The target is a YopX protein domain-containing protein from Paenibacillus.

Target sequence: MRGYRFRGKRLDNGEWVFGFGAFIWEDDGVKRAEIYSTCGVYDVDPETVGQYTGKKDEEKNEIFDGDKLYAPGNLDADLQYVGTVEWDDNDNRWEVASFHGRFEYIPDGCVVHGNRWDNPDLLGSEKV

Starting minibinder sequence: RRRRARAEQLTPYGTLTAELELVPPPDPDEPDEDERRYVVRIRDASGRLLRSEEIPVSPRYIRRFRELVRAEGRRRQ

Backbone model:
Amino acid sequence: MRGYRFRGKRLDNGEWVFGFGAFIWEDDGVKRAEIYSTCGVYDVDPETVGQYTGKKDEEKNEIFDGDKLYAPGNLDADLQYVGTVEWDDNDNRWEVASFHGRFEYIPDGCVVHGNRWDNPDLLGSEKV
Amino acid sequence: RRRRARAEQLTPYGTLTAELELVPPPDPDEPDEDERRYVVRIRDASGRLLRSEEIPVSPRYIRRFRELVRAEGRRRQ
């Protein structure tokens, strides 16, 4: 897949940085990561490193690993939690999972509304 | 043999993985700590070995390890 984007939370200020590559390494159990950006190389929290899925939401936002997806309810215009984006290593696909189940794809008609790191308690990953 | 470090480099051209392991000294009956070495193995996403290189044990081994992985990534662009 070409034109990949990656993100991570900078260790120095907690802000997200986006880049074209990531480098993750571990020595003696200590994990570290960097994001390669056109503006430089940034040290990031390795647990926040995520990949662009290749899909945009209904508002044209890029959907990343760890994003929380929402869609309109059947009888209510309020947004309802659909699930959190994750990669399934067994079947090499993007999934969207919640307490109630999972999609084996990223469903249409969703919008990104938070992610698992900025919004851990707002309907976080229910598979943890 | 014990793995001391692992890396993963993600780029638009693919993923590289690498491991650094401590190797036994060349003479196990007369070990010399100054002659101990790490071996670095770098593979592509399919598991194919792209590079294998020994580096001396040193306090800066992680810097050298990272440089080798990054250099291999650049060669593939």
């Amino acid at each position: 897949m070409r034109g990949y984007r990656f993100r991570g939370k900078r260790l120095d200020n907690g802000e997200w940085v986006f880049g074209f590559g990531a480098f993750i390494w571990e020595d003696d159990g200590v994990k570290r990561a960097e994001i390669y950006s056109t503006c430089g190389v940034y040290d990031v929290d390795p647990e926040t490193v995520g990949q662009y899925t290749g899909k945009k939401d209904e508002e044209k936002n890029e959907i990343f690993d760890g994003d929380k997806l929402y869609a309109p309810g059947n009888l209510d215009a309020d947004l309802q939690y659909v699930g959190t984006v994750e990669w399934d290593d067994n079947d090499n696909r993007w999934e969207v999972a919640s307490f109630h189940g999972r999609f084996e794809y990223i469903p249409d008609g969703c919008v990104v509304h938070g992610n698992r790191w900025d919004n851990p308690d707002l309907l976080g990953s229910e598979k943890v | 043999r014990r793995r001391r470090a692992r890396a993963e480099q993600l780029t638009p051209y693919g993923t590289l993985t690498a491991e650094l392991e401590l190797v036994p000294p060349p003479d196990p009956d007369e070990p010399d700590e100054d002659e101990r070495r790490y071996v670095v193995r770098i593979r592509d996403a399919s598991g194919r070995l792209l590079r294998s290189e020994e580096i001396p044990v040193s306090p800066r081994y992680i810097r050298r390890f990272r440089e080798l992985v990054r250099a291999e990534g650049r060669r593939r662009q």

Every structure and outcome described here is a computed view of the interface, and none comes from an experiment.

A7P/E8Q/R66Q gives a predicted loss against the starting sequence. In the parent, binder A7 lies against target F23 and W25, and the backbone of E8 hydrogen-bonds to target I24, both from the binder's first strand. R66, on the helix, covers the same two rings and forms a salt bridge with target E34. The mutant cannot be placed reliably. Proline may distort the strand and glutamine lacks the charge for the salt bridge, but their effects cannot be separated.

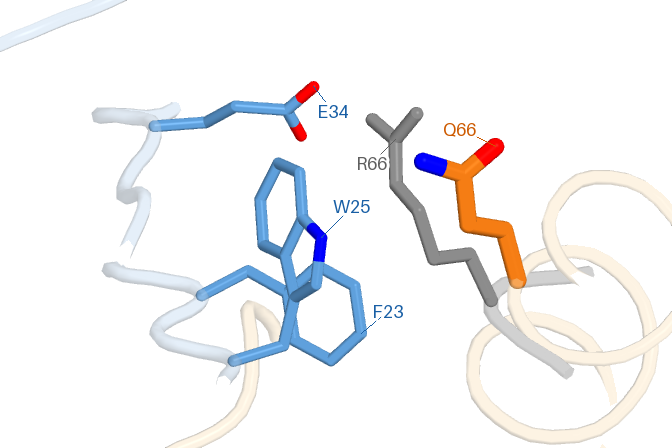
R66Q near target F23, W25 and E34, with the mutant laid onto the parent's pose, the old side chain gray, the new one orange and target residues blue. These views use one predicted model apiece and draw its polar contacts as dashes; the description keeps to bonds found in a majority of the models.

The mutant A5P/Q9Y/L10F, altered only in the first strand, is also a predicted loss. In the parent, A5 touches target D27, Q9 meets F23 and hydrogen-bonds to Y36, and L10 rests on F6 and A22 while pairing with the A22 backbone. No dependable binding mode emerges. Proline lacks the amide hydrogen used in strand pairing and the two rings add bulk, so any of the three could be responsible.

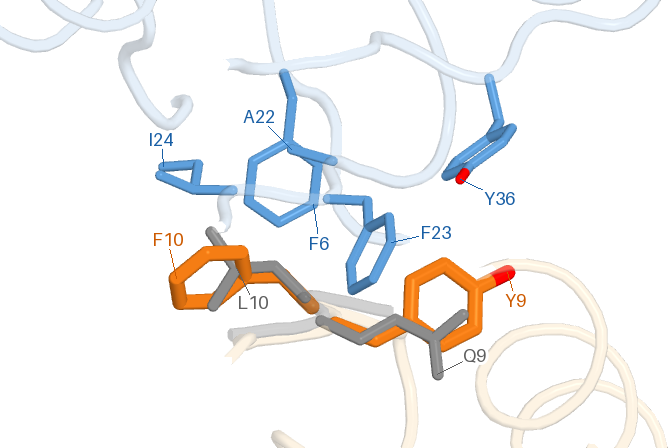
L10F and Q9Y with target F6, A22, F23, I24 and Y36.

R2V/E8K brings a predicted gain and becomes the parent sequence. Binder R2 had no lasting contact, whereas V2 leans against target D27. K8 keeps the backbone hydrogen bond to I24, and its positive charge may suit a target strand that carries E26 and D27. The gain comes although binder R4 loses its backbone bond to target D28, Q9 its hydrogen bond to Y36, and I62 its contact with D27. Neither mutation can be credited alone.

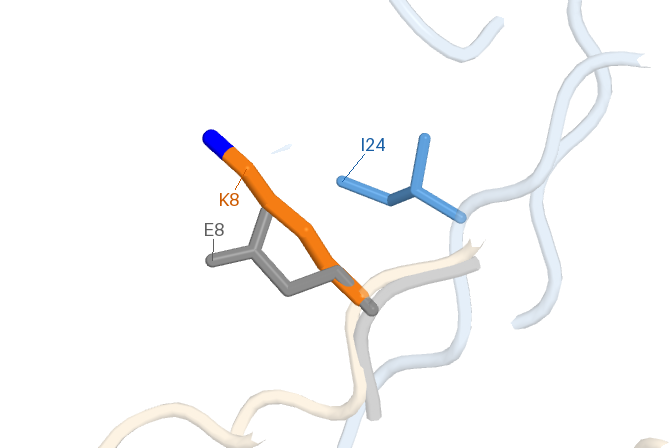
E8K beside target I24.

With T11V/Y61Q/R66N, the predicted loss is large. Strand residue T11 only grazes target F6 and Q51, but the two helix residues do more: Y61 lies against target D27 and hydrogen-bonds to it, while R66 contacts F23 and Y36 and pairs with E34. The mutant's position on the target is uncertain. Shortening both helix side chains, and removing a charge, plausibly weakens the helix's hold.

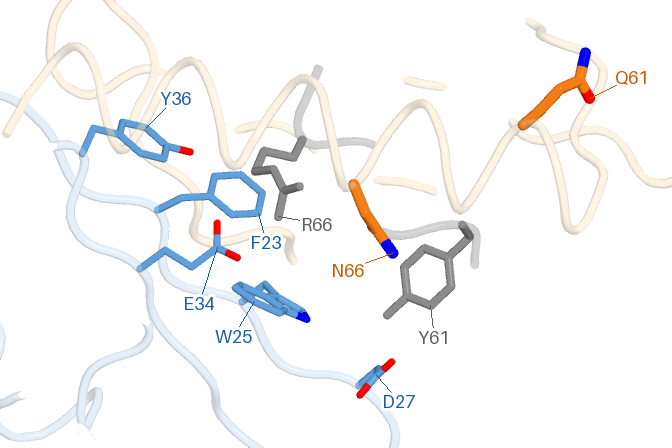
R66N and Y61Q near target F23, W25, D27, E34 and Y36, with the mutant laid onto the parent's pose.

Q9L produces a large predicted gain and is carried forward. Binder Q9 sat against target F23 and hydrogen-bonded to the backbone of A22. Leucine gives up that bond and keeps the contact with the ring. The helix adjusts too: I62 regains target D27, R66 reaches W25, and R70 moves from Y36 to F23. A nonpolar side chain probably suits this aromatic patch because it can be buried without the cost of stripping water from an amide.

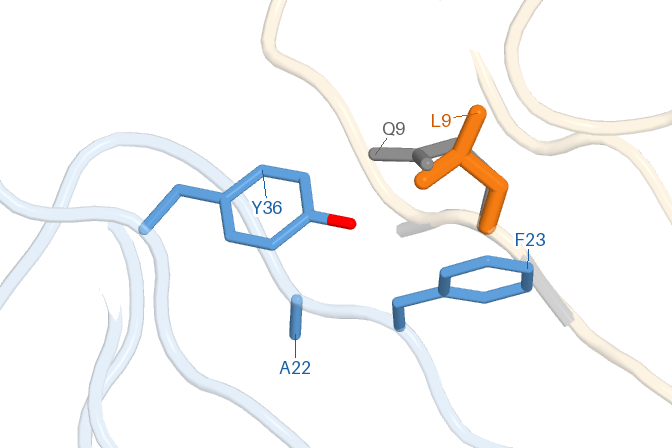
Q9L with target A22, F23 and Y36.

P25L/R60E/R66K leaves the prediction essentially unchanged, and the parent sequence stays. Binder positions 25 and 60 are in loops and do not engage the target before or after. K66 reproduces what arginine did, lying across target F23 and W25 and forming the salt bridge with E34. A long aliphatic stem with a positive tip appears to be enough here.

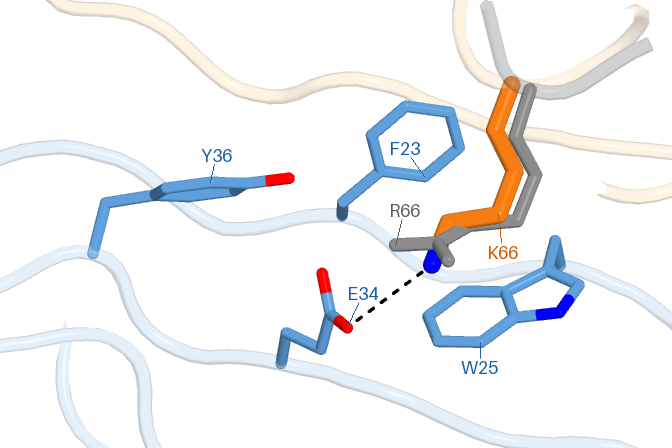
R66K with target F23, W25, E34 and Y36.

A large predicted loss follows from R6Y/L9T/P12A. Binder R6 had both backbone hydrogen bonding and a salt bridge with target E26, L9 covered F23, and loop residue P12 brushed F20. The mutant finds no well-defined pose. Tyrosine cannot form the salt bridge, and threonine puts a smaller, more polar group where leucine had just helped. Both are plausible causes, though neither is isolated.

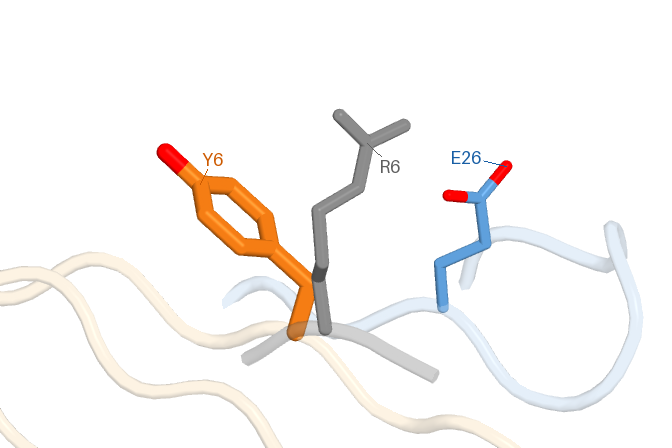
R6Y beside target E26.

R6K/K8I comes out as a predicted loss. Both strand positions keep their backbone pairing, with target E26 and I24 respectively. K6 still touches E26, but the arginine's salt bridge is gone, and I8 removes a positive charge without adding a contact. A poorer electrostatic match to the acidic target strand is a reasonable reading, with the share of each mutation unknown.

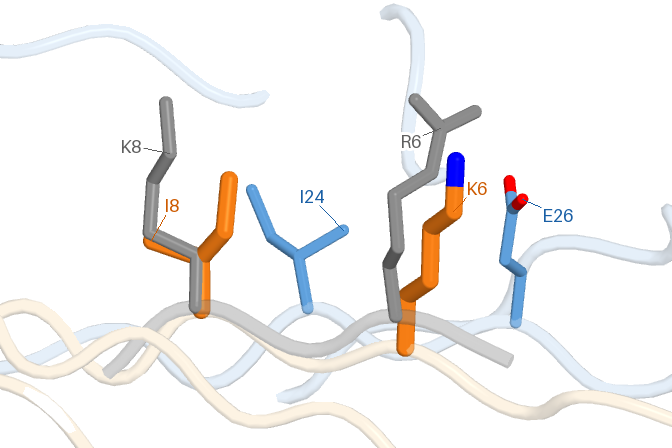
R6K and K8I with target I24 and E26.

R60D/R66K/R70F yields a predicted gain, and all three mutations enter the parent sequence. Binder position 60 remains away from the target, and K66 preserves the contacts with F23, W25 and E34. On the helix, R70 touched only target F23, while F70 meets both F23 and Y36. Elsewhere V2 renews its contact with target D27 and I62 loses its own. Wider coverage of the aromatic patch by F70 is the likeliest explanation, since R66K appeared in a neutral mutant, but R70F is not tested alone.

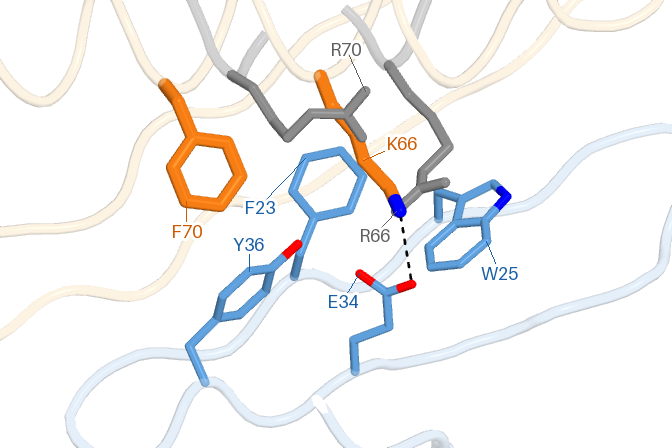
R66K and R70F with target F23, W25, E34 and Y36.

For R4F, the result is a large predicted loss. Arginine and phenylalanine at this binder strand position both only skim target E26, D27 and D28. V2 comes away from target D27 while I62 picks it up, a small exchange that does not explain the size of the loss. Arginine may contribute longer-range attraction to these acidic residues, which a neutral ring cannot supply.

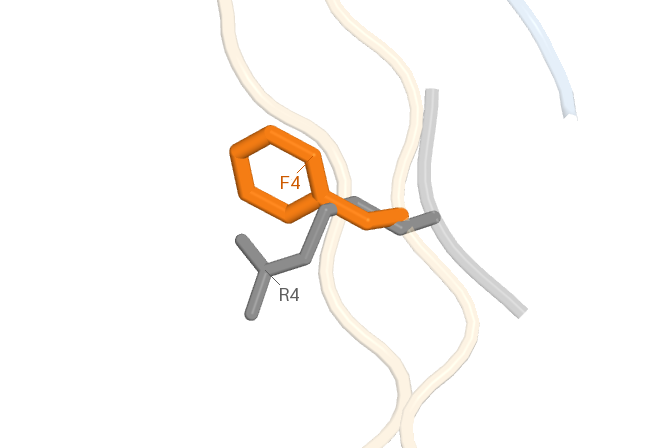
R4F, with no target residue close enough to be drawn.

R4I registers a predicted loss too, of ordinary size. Isoleucine likewise stays at the fringe of target E26, D27 and D28. Binder A5 gains contact with D27 and R6 forms a salt bridge with E26, but V2 leaves D27 and K66 leaves W25. Two differently shaped hydrophobic residues both do worse than arginine, which supports the inference that charge matters here even without a close contact.

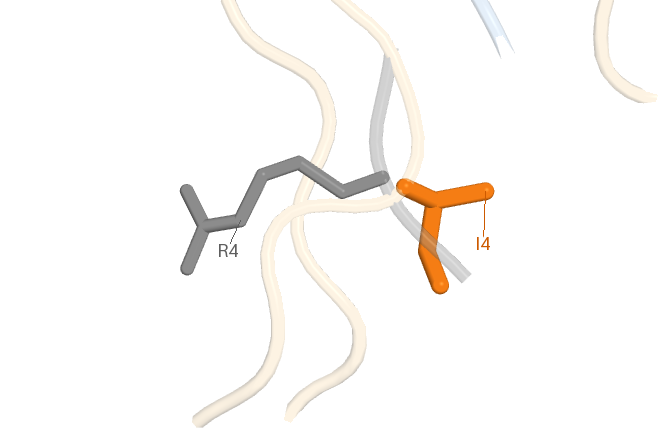
R4I, with no target residue near enough to be shown.

S46A/Y61R leads to a large predicted loss. Binder position 46 is in a loop clear of the target in both designs. At 61, the tyrosine's packing and hydrogen bond with target D27 give way to a salt bridge. A5 and I62 also reach D27, while K66 loses W25. The new charge pair looks attractive, but an exposed salt bridge may be worth less than a fitted ring. An indirect effect of S46A is not excluded.

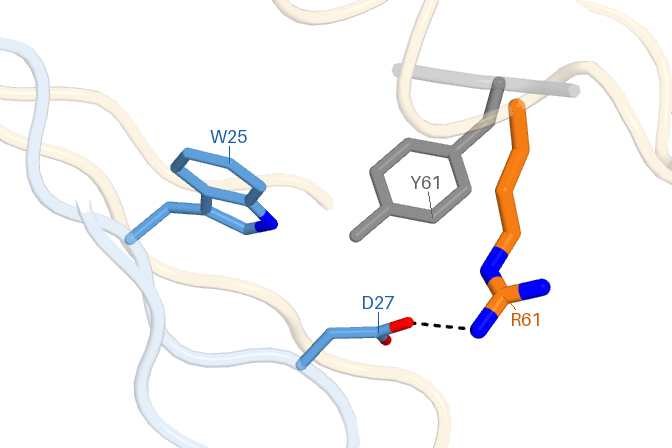
Y61R with target W25 and D27.

Y61M on its own is a predicted loss. Methionine keeps neither of the tyrosine's interactions with target D27, and the binder shifts. Its first strand pairs differently: R1 now bonds to the backbone of target D28 and R4 to that of E26, while the R6 to E26 and K8 to I24 backbone bonds disappear, as does the contact of A7 with W25. Y61 therefore seems to help hold the strand in register from its place on the helix.

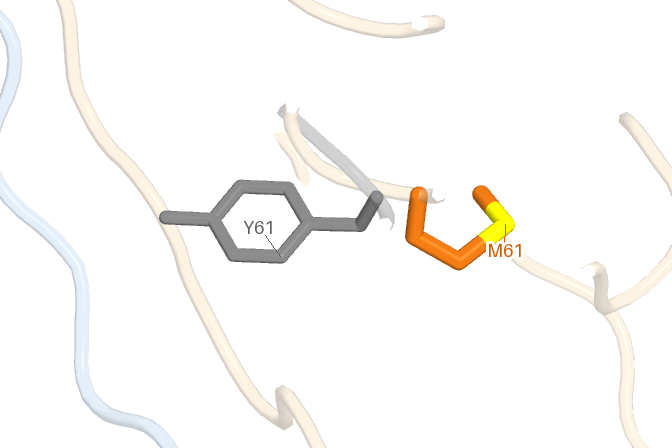
Y61M, with the parent binder laid onto the new pose and no target residue close enough to be drawn.

D27G makes no appreciable difference to the prediction and is not kept. This is the binder's own D27, a loop residue distinct from the target aspartate of the same number. Neither it nor the glycine makes a persistent contact with the target, which fits the neutral result.

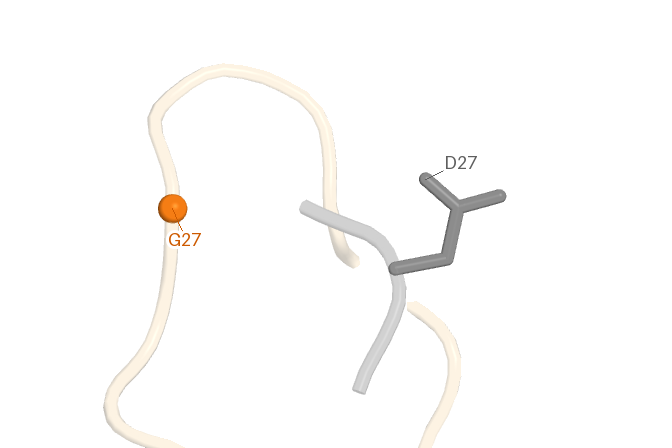
Binder D27G, with the parent binder laid onto the new pose and no target residue in range.

The combination R1G/D27G/Y61R shows a large predicted loss. Binder positions 1 and 27 stay off the interface. R61 again trades the tyrosine's contacts for a salt bridge with target D27. I62 gains D27, but both I62 and K66 lose W25. D27G was neutral alone, and both mutants carrying Y61R fall sharply and lose contact with W25, so Y61R is the leading suspect, although R1G may contribute.

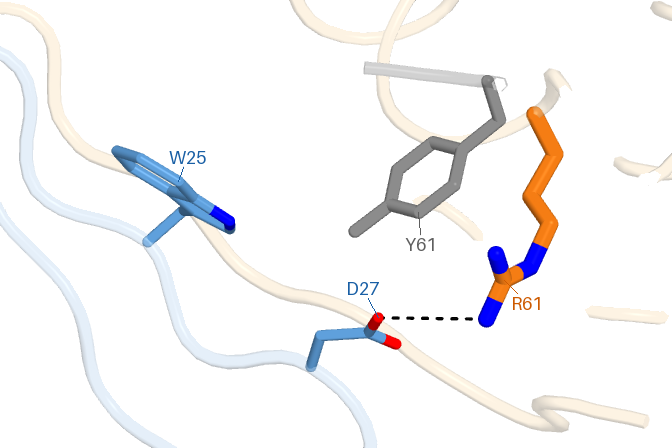
Y61R beside target W25 and D27.

L10F results in a predicted loss. Phenylalanine keeps the leucine's contacts with target F6 and A22, including the backbone bond, and extends to I24. However, binder P12 moves from target Y4 to R5, and Y61 no longer rests against target D27. The larger ring may nudge the binder enough to cost more elsewhere than it adds locally.

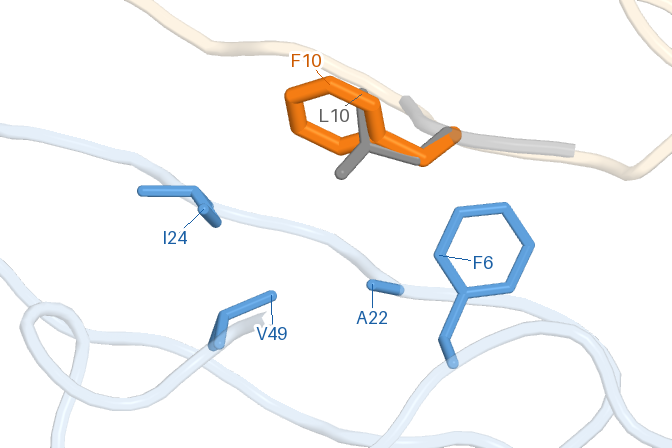
L10F with target F6, A22, I24 and V49.

P12I gives a predicted loss as well. Both residues sit against target Y4 from the loop after the binder's first strand, and R6 even gains a salt bridge with target E26. The contacts do not account for the result, though proline's rigidity may help shape this loop.

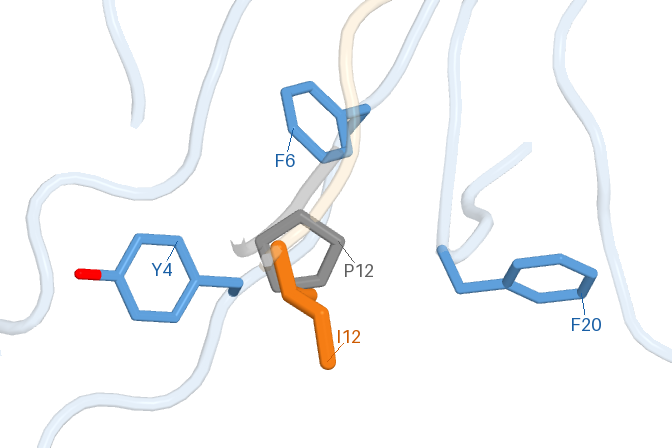
P12I with target Y4, F6 and F20.

The best design is the parent sequence carrying R2V/E8K/Q9L/R60D/R66K/R70F, a large predicted gain over the start, with a confidently modelled interface.

Its sequence: RVRRARAKLLTPYGTLTAELELVPPPDPDEPDEDERRYVVRIRDASGRLLRSEEIPVSPDYIRRFKELVFAEGRRRQ

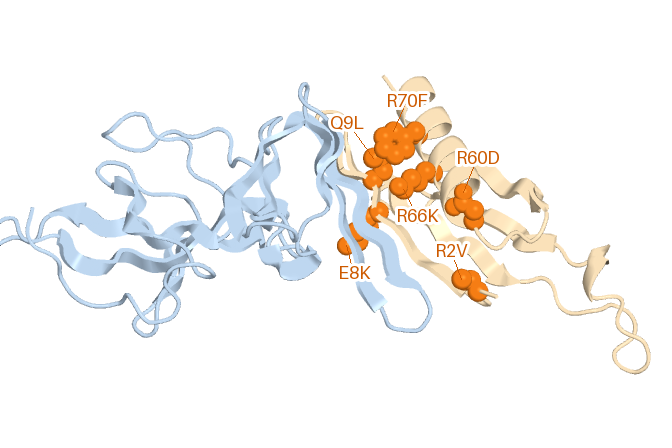
The whole final complex, with the target pale blue, the binder pale orange and the side chains that differ from the start as orange spheres.

The predictions favor a binder that pairs a strand with the target's A22 to E26 segment and covers the neighbouring aromatic residues with a helix. Binder positions 6, 8 and 10 supply the backbone bonds to target E26, I24 and A22. Around target F23, W25 and Y36, the favored surface is nonpolar: A7 and L9 from the strand, with I62, V69 and F70 from the helix. Leucine at 9 has the clearest support. Position 66 suits lysine or arginine, long enough to cross the rings and reach target E34.

Near the target's acidic E26, D27 and D28, the predictions favor arginine at binder position 4 and tyrosine at 61, with weaker evidence for V2, R6 and K8. At the other end of the strand they prefer leucine at 10 and proline at 12. They argue against hydrophobic residues at 4, methionine or arginine at 61, and extra bulk at 10. Prolines within the pairing strand and short neutral residues at 66 are also best avoided, though they appear only alongside other mutations. Binder loop positions 25, 27 and 60 seem tolerant of change.